The starting design is a 113-residue nanobody (VHH) modelled against a minor capsid protein from Bacillaceae, which it meets with CDR2, CDR3 and one face of its framework. Every structure and binding effect described here comes from computation rather than measurement.

Target sequence: MDFFDRLIDWIEANHDLFTFIEKSRMSNEGPAIAIRQTPQPPGERFLNGSKVQLFGFQLLVRHSNRVLAMETLDSLYNALDGQKGRDKEGNFIIPSSNNSFYLLKIEGYTSPNYVDTNDRGEELYTAMFVAELYIKKEVEV

Starting design: QVQLQESGGGLVQAGGSLRLSCAASGNIISNDNNGWYRQAPGKEREFVAAIRRTGSTKYADSVKGRFTISRDNAKNTVYLQMNSLKPEDTAVYYCASLYNGYWGQGTQVTVSS

In silico complex, binder last:
């Protein structure tokens, strides 16, 4: 299932960020934006073998300019919270490149909040989200 | 262990050119977003240029039109062509493999006026 990579591609295509998104691991120092998968509650399964799978993820933003860090995360949070999987023309906003999922929606789970300041004076902010993915029984990731 | 090794840095006069190379010891370039970052003394590391897994590129405003990022998947190498260099481009330049989380040790670029 390629949702995580397609999500990163969509975020970067729709936002003018101060850096590129780092996947799963955040670099140890310097301005950074990272995204990582979080634990998921159970999804739903249907009799035809299809399911709704929950995909939890966390955005992390670090910068010494706290206003920039928080504004970046606020912008991403507002764009993702309540995002429907289809646009008004009915097209998927985050299409799978291998037909392994359909995005139903994304919702905010934890609003943007301060986490920590490192020894370099760089502040870290985070928000958490849950995406609902429809998985057909014949597609695997 | 997978390593990224930058090369091609040095001293150059303003208006000159340098080509930086970033060679990976493992096959990690072709399926990742690869980037160049720089850090001047006393400043935060800043984004310079990136080439996405898909081949599309992005540049910081300060280098647009002067720098070009490229990738050779067969050689497992990412390049940064730097033209029309300015004293404010003086920094240590780092390459990165962002999905895999690897960073090089950096190469010094010094642009004299």
């Amino acid at each position: 299932m390629d949702f995580f990579d397609r999500l990163i591609d969509w975020i970067e295509a729709n936002h003018d960020l101060f850096t590129f998104i780092e996947k799963s691991r955040m670099s140890n120092e310097g301005p950074a934006i990272a995204i990582r998968q979080t634990p998921q509650p159970p999804g739903e399964r249907f009799l035809n073998g299809s399911k709704v799978q929950l995909f939890g993820f966390q955005l992390l933003v670090r910068h010494s300019n706290r206003v920039l860090a928080m504004e970046t995360l606020d912008s991403l949070y507002n764009a993702l919270d309540g995002q429907k999987g289809r646009d008004k023309e009915g097209n998927f906003i985050i299409p799978s490149s291998n037909n392994s999922f359909y995005l139903l929606k994304i919702e905010g789970y934890t609003s943007p909040n301060y986490v920590d300041t490192n020894d370099r004076g760089e502040e870290l902010y985070t928000a958490m989200f849950v995406a609902e993915l429809y998985i057909k029984k014949e597609v695997e990731v | 262990q997978v390593q990224l090794q930058e090369s091609g840095g040095g001293l150059v006069q303003a208006g000159g050119s340098l080509r930086l190379s970033c060679a990976a010891s493992g096959n990690i370039i072709s399926n990742d977003n690869n980037g160049w970052y720089r850090q001047a003394p006393g400043k935060e590391r800043e984004f310079v240029a990136a080439i996405r897994r898909t081949g599309s590129t992005k540049y910081a405003d300060s280098v647009k039109g002067r720098f070009t990022i490229s990738r050779d998947n067969a050689k497992n190498t990412v390049y940064l062509q730097m033209n029309s260099l300015k004293p404010e481009d003086t920094a240590v330049y780092y390459c990165a493999s962002l999905y895999n989380g690897y960073w090089g040790q950096g190469t010094q670029v010094t642009v004299s006026s």

Residues are numbered sequentially along each chain, not by an antibody scheme. Binder Phe47, Ala50, Arg52, Lys58 and Leu98 gather around Phe20 in a target loop, while binder Arg53 and Tyr99 reach the target's N-terminal helix. From the framework, Tyr37 hydrogen-bonds to target Thr19, Glu44 to target Ser64, and Arg45 to target Ser27 and the backbone of Glu29.

## Variant 1: Arg53Gln

Arg53 in CDR2 forms a salt bridge with target Asp9 but also lies against the like-charged target Arg6. Arg53Gln scores far below the starting design. No reliable binding geometry emerges, so the loss of the salt bridge is only a possible cause, with glutamine perhaps offering too little in exchange.

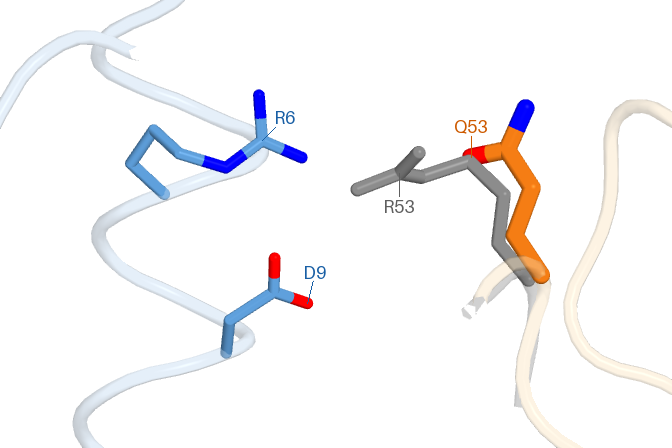
Arg53Gln is laid onto the earlier pose, with the old side chain gray, the new one orange, and target Arg6 and Asp9 blue. These views use one predicted model apiece and draw its polar contacts as dashes; the text counts only contacts that most of the models share.

## Variant 2: Asn31Asp

Asn31Asp alters a CDR1 residue that has no lasting contact with the target. Predicted binding is essentially unchanged, and the substitution is not kept. The aspartate finds no steady partner either, which probably explains why the added charge matters little.

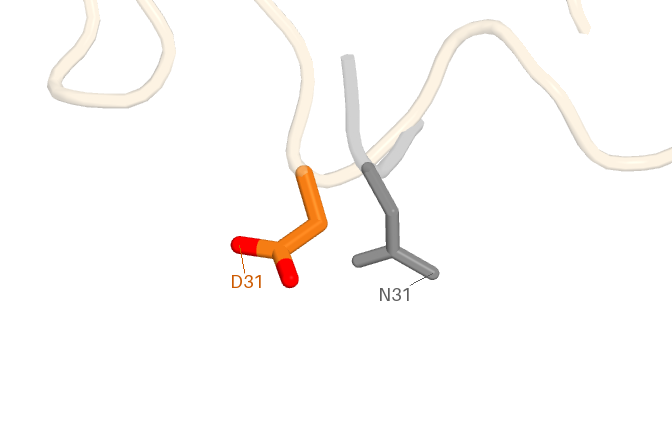
Asn31Asp is shown with no target residue near enough to draw.

## Variant 3: Leu98Ile + Tyr99Gly

Both substitutions fall in CDR3, where Leu98 rests on target Phe20 and Tyr99 lies against target Asp5, Ile8 and Lys23. The pair brings a large predicted loss, and the nanobody cannot be placed with confidence. Glycine removes the ring and loosens the backbone, while isoleucine moves a branch closer to the main chain; either could be responsible.

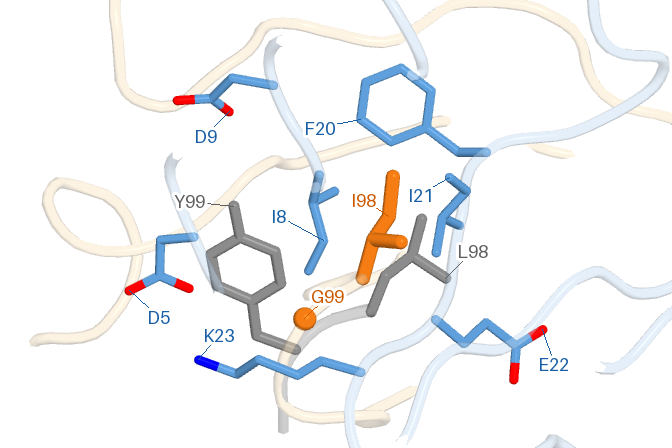
Leu98Ile + Tyr99Gly is shown near target residues including Asp5, Ile8, Phe20 and Lys23.

## Variant 4: Lys58Asn + Tyr99Phe

Lys58Asn shortens a CDR2 side chain that pairs with target Asp16, hydrogen-bonds to the target Leu17 backbone and touches target Phe20. Tyr99Phe removes the hydroxyl from the ring beside target Asp5, Ile8 and Lys23. Predicted binding is greatly reduced, with no dependable model of the complex. Losing the lysine's charge is the larger chemical change, but the two effects cannot be separated here.

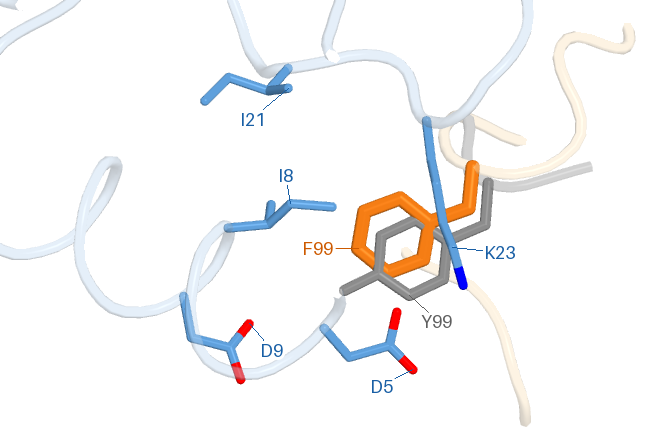
Tyr99Phe is overlaid on the earlier pose beside target Asp5, Ile8 and Lys23.

## Variant 5: Leu98Tyr

Leu98Tyr puts an aromatic ring in place of the binder leucine that touches target Phe20. The predicted effect is strongly negative, and the starting design remains the running best. The variant's contacts are uncertain, but a long, rigid side chain may not fit against this target loop.

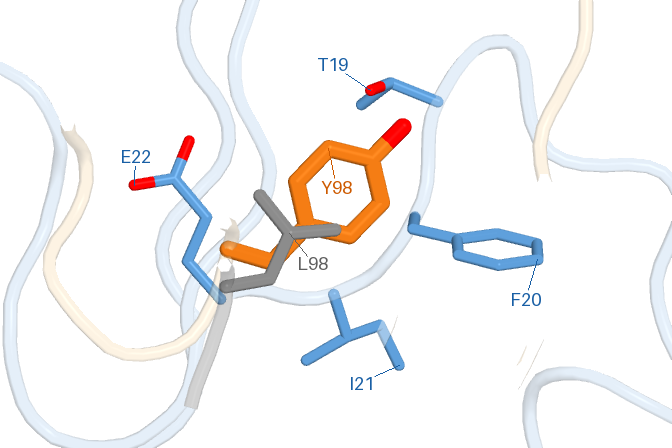
Leu98Tyr is shown with target Thr19, Phe20, Ile21 and Glu22.

## Variant 6: Asn31Asp + Tyr99Trp

Asn31Asp returns at the unengaged CDR1 position, and Tyr99Trp enlarges the ring that meets target Asp5, Ile8 and Lys23. This variant scores far above the starting design and becomes the running best, carrying both substitutions forward.

Binder Trp99 touches the same target residues, and Asp31 still has no steady partner. Elsewhere, binder Arg52 gains a salt bridge to target Asp9, while binder Arg45 loses its hydrogen bond to target Ser27. Because Asn31Asp alone is neutral, the tryptophan is the likely source of the gain. Its broader ring may better cover target Ile8 and the aliphatic stem of target Lys23.

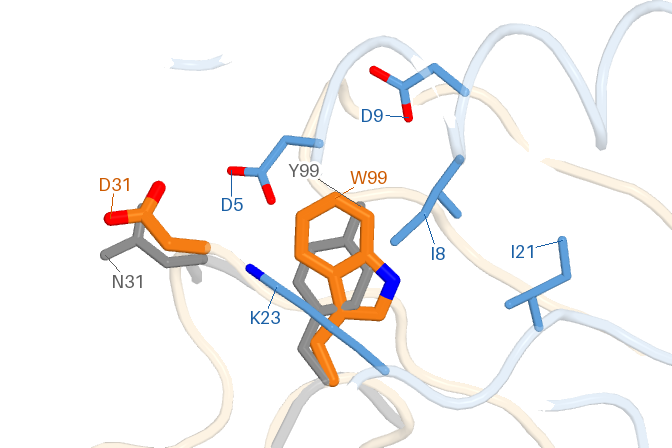
Asn31Asp + Tyr99Trp is shown with target Asp5, Ile8, Asp9, Ile21 and Lys23.

## Variant 7: Arg52Tyr + Trp99Asp

In the running best, Arg52 forms salt bridges with target Asp9 and Glu12 and leans on target Phe20, while Trp99 covers target Asp5, Ile8 and Lys23. Arg52Tyr + Trp99Asp is expected to reduce affinity sharply. No trustworthy arrangement results. Removing a positive charge and adding a negative one beside an acidic helix could both be costly, as could losing the indole ring.

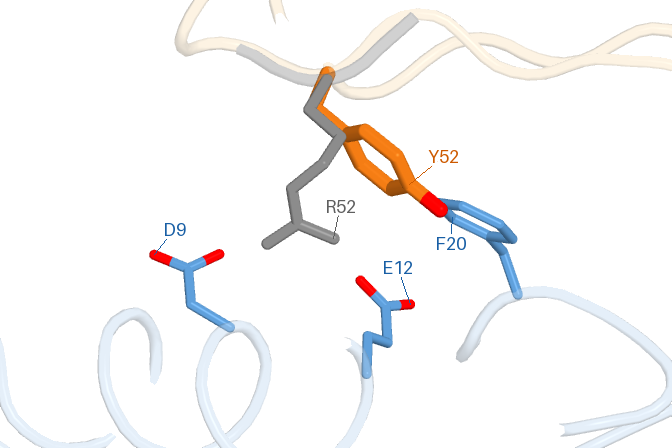
Arg52Tyr is superimposed on the earlier pose near target Asp9, Glu12 and Phe20.

## Variant 8: Arg52His

Arg52His changes only the binder arginine that reaches target Asp9, Glu12 and Phe20. The variant scores below the running best. The histidine hydrogen-bonds to target Glu12 and still touches both that residue and Phe20, but the salt bridges are gone, and binder Phe47 no longer meets target Phe20. A shorter, mostly neutral side chain seems to do only part of arginine's job.

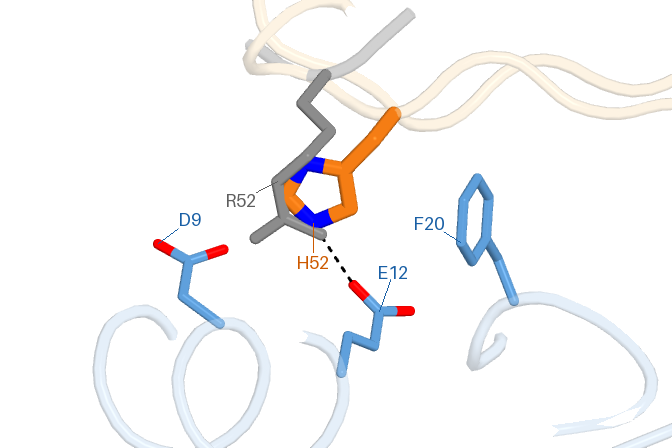
Arg52His is shown with target Asp9, Glu12 and Phe20.

## Variant 9: Lys58Ile

Binder Lys58 pairs with target Asp16 and lies along target Phe20; Lys58Ile makes it branched and nonpolar. The predicted loss is large, and the binding mode is unresolved. Isoleucine cannot form the salt bridge, which suggests that hydrophobic contact alone is insufficient here. The earlier variant containing Lys58Asn is consistent with this reading.

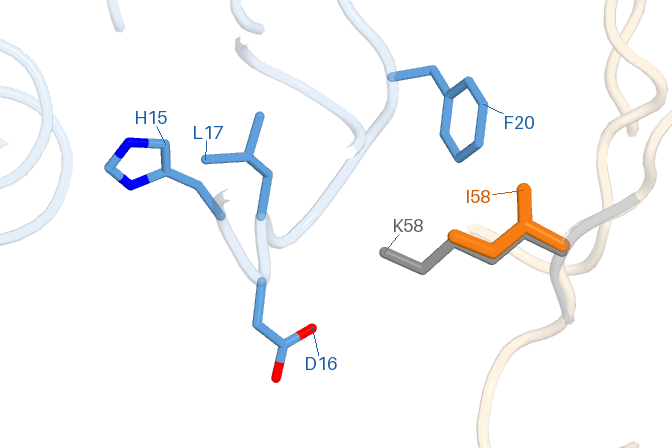
Lys58Ile is laid onto the earlier pose beside target His15, Asp16, Leu17 and Phe20.

## Variant 10: Asn33Met + Arg53His

Asn33 in CDR1 only grazes target Glu12 and Phe20. Binder Arg53 now sits near target Arg6 without its original salt bridge. With Asn33Met + Arg53His, predicted binding is much reduced. The complex is too uncertain for its contacts to show which substitution is responsible.

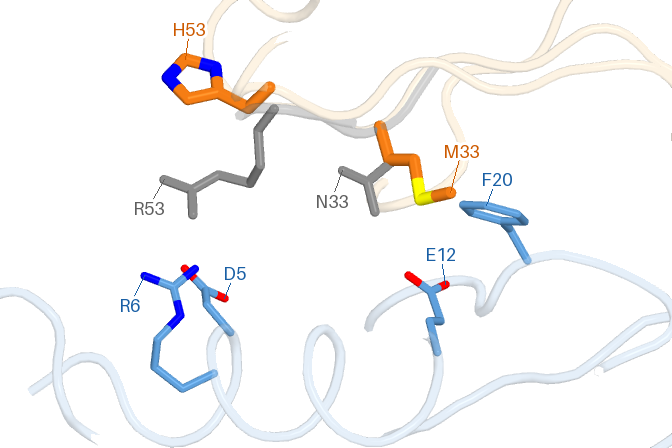
Asn33Met + Arg53His is overlaid on the earlier pose with target Asp5, Arg6, Glu12 and Phe20.

## Variant 11: Arg52Gln + Leu98Ser

Arg52Gln neutralizes the binder's partner for target Asp9 and Glu12. Leu98Ser shrinks a residue that touches target Phe20 and shares a backbone hydrogen bond with target Lys23. Together they score far below the running best and yield no credible placement. Lost charge pairing and lost nonpolar surface may both contribute.

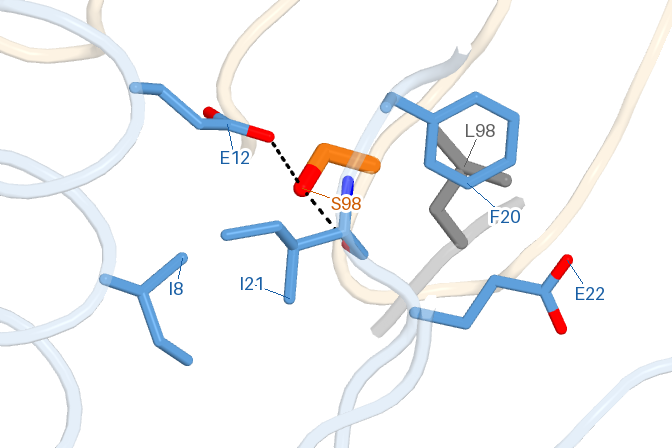
Leu98Ser is shown with target Ile8, Glu12, Phe20, Ile21 and Glu22.

## Variant 12: Arg52Glu + Asn100Pro

Arg52Glu reverses the charge facing target Asp9 and Glu12, and Asn100Pro alters a CDR3 residue whose backbone hydrogen-bonds to target Arg25. A large predicted loss follows, and the new contacts cannot be assigned. The acidic helix would plausibly repel glutamate, and proline may distort CDR3, but neither effect is isolated.

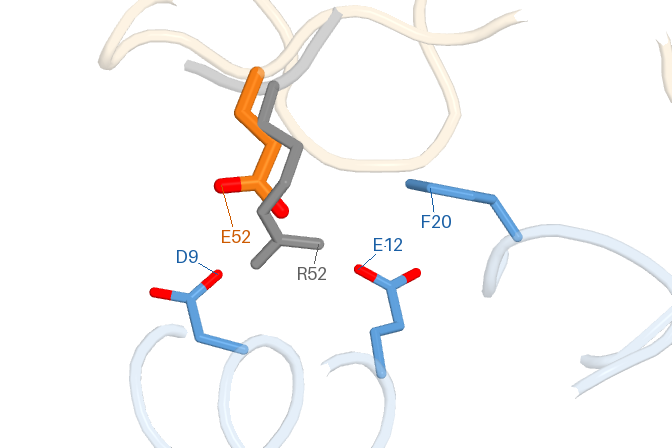
Arg52Glu is superimposed on the earlier pose near target Asp9, Glu12 and Phe20.

## Variant 13: Trp99Lys

Trp99Lys replaces the binder ring on target Asp5, Ile8 and Lys23 with a flexible, positive chain. It is expected to reduce affinity. The lysine still touches target Asp5 and Ile8 and forms a salt bridge with Asp9, but it leaves target Lys23 and approaches the like-charged Arg6.

Binder Asn33 gains contact with target Phe20, while binder Arg52 loses its salt bridges and its packing against target Glu12. The new charge pair therefore appears to come at the expense of existing ones, on top of the lost aromatic surface.

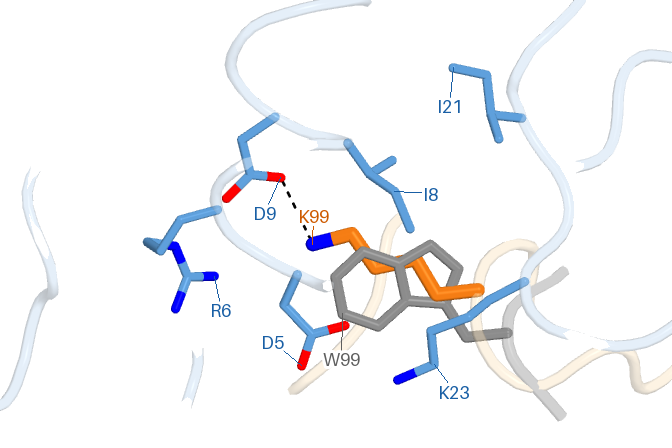
Trp99Lys is shown near target residues including Asp5, Arg6, Ile8 and Asp9.

## Variant 14: Arg53His

Arg53His, now on its own, replaces the binder arginine close to target Arg6. Predicted binding is improved, and the substitution joins the running best. The histidine rests against target Asp9 and hydrogen-bonds to it, although binder Leu98 loses contact with target Phe20.

Histidine probably relieves the repulsion while engaging the helix. Neutrality alone seems insufficient, since glutamine fares poorly, albeit in the starting design, where the arginine still has its salt bridge. The result also points to Asn33Met, alone or in combination, as the liability in variant 10.

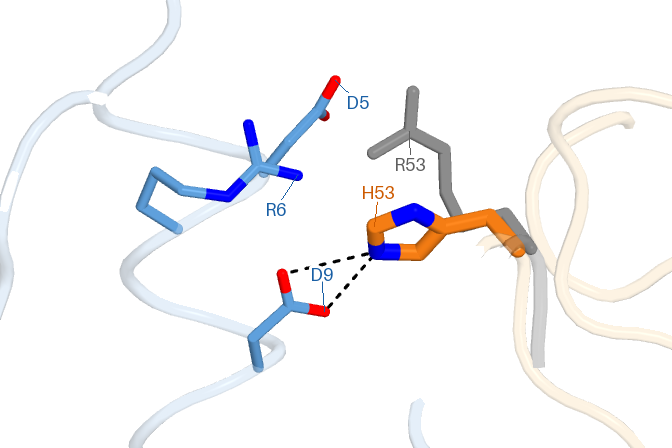
Arg53His is shown with target Asp5, Arg6 and Asp9.

## Variant 15: Leu98Trp

Leu98Trp enlarges a binder residue whose remaining contact is its backbone hydrogen bond to target Lys23. The predicted effect is strongly negative, and no convincing complex emerges. As with tyrosine, a bulky ring may crowd the target loop and displace CDR3.

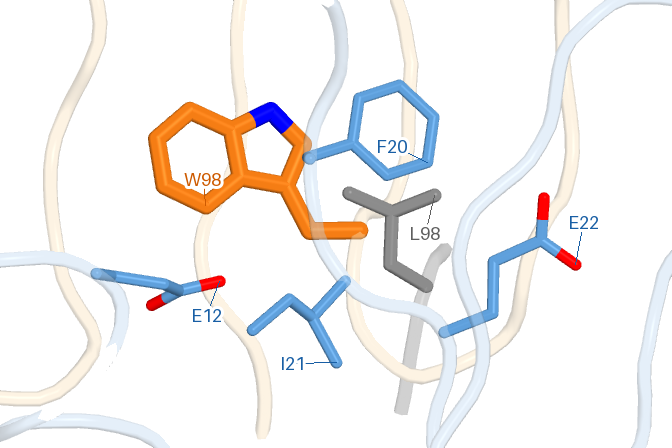
Leu98Trp is shown with target Glu12, Phe20, Ile21 and Glu22.

## The final design and what the target favors

The best design overall is variant 14, which carries Asn31Asp + Arg53His + Tyr99Trp. It scores far above the starting design, and its interface is predicted with confidence.

Final design: QVQLQESGGGLVQAGGSLRLSCAASGNIISDDNNGWYRQAPGKEREFVAAIRHTGSTKYADSVKGRFTISRDNAKNTVYLQMNSLKPEDTAVYYCASLWNGYWGQGTQVTVSS

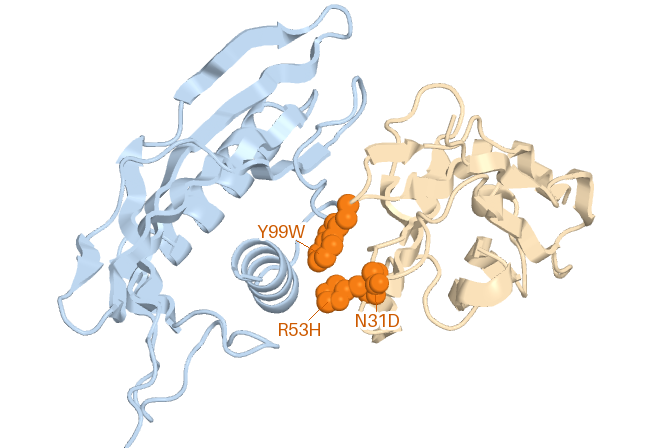
The final complex is shown with the target pale blue, the binder pale orange and the side chains that differ from the start as orange spheres.

The predictions favor a binder that surrounds target Phe20 and pairs with the acidic residues nearby. Long, positive side chains do both: binder Arg52 reaches target Glu12, and binder Lys58 reaches target Asp16. Along the target helix, they favor tryptophan at binder position 99, over target Asp5 and Ile8, and histidine at binder position 53, hydrogen-bonded to target Asp9.

Leucine remains the preferred residue at binder position 98, and asparagine at 33, where it finally hydrogen-bonds to target Glu12. Binder position 31 appears to accept asparagine or aspartate. Binder Tyr37, Glu44, Arg45, Phe47, Ala50, Gly101 and Trp103 complete the modelled interface, but their alternatives are untested. The predictions argue against removing the positive charge at binder position 52 or 58, placing a large ring at 98, or giving up the aromatic surface at 99, even in exchange for a new salt bridge.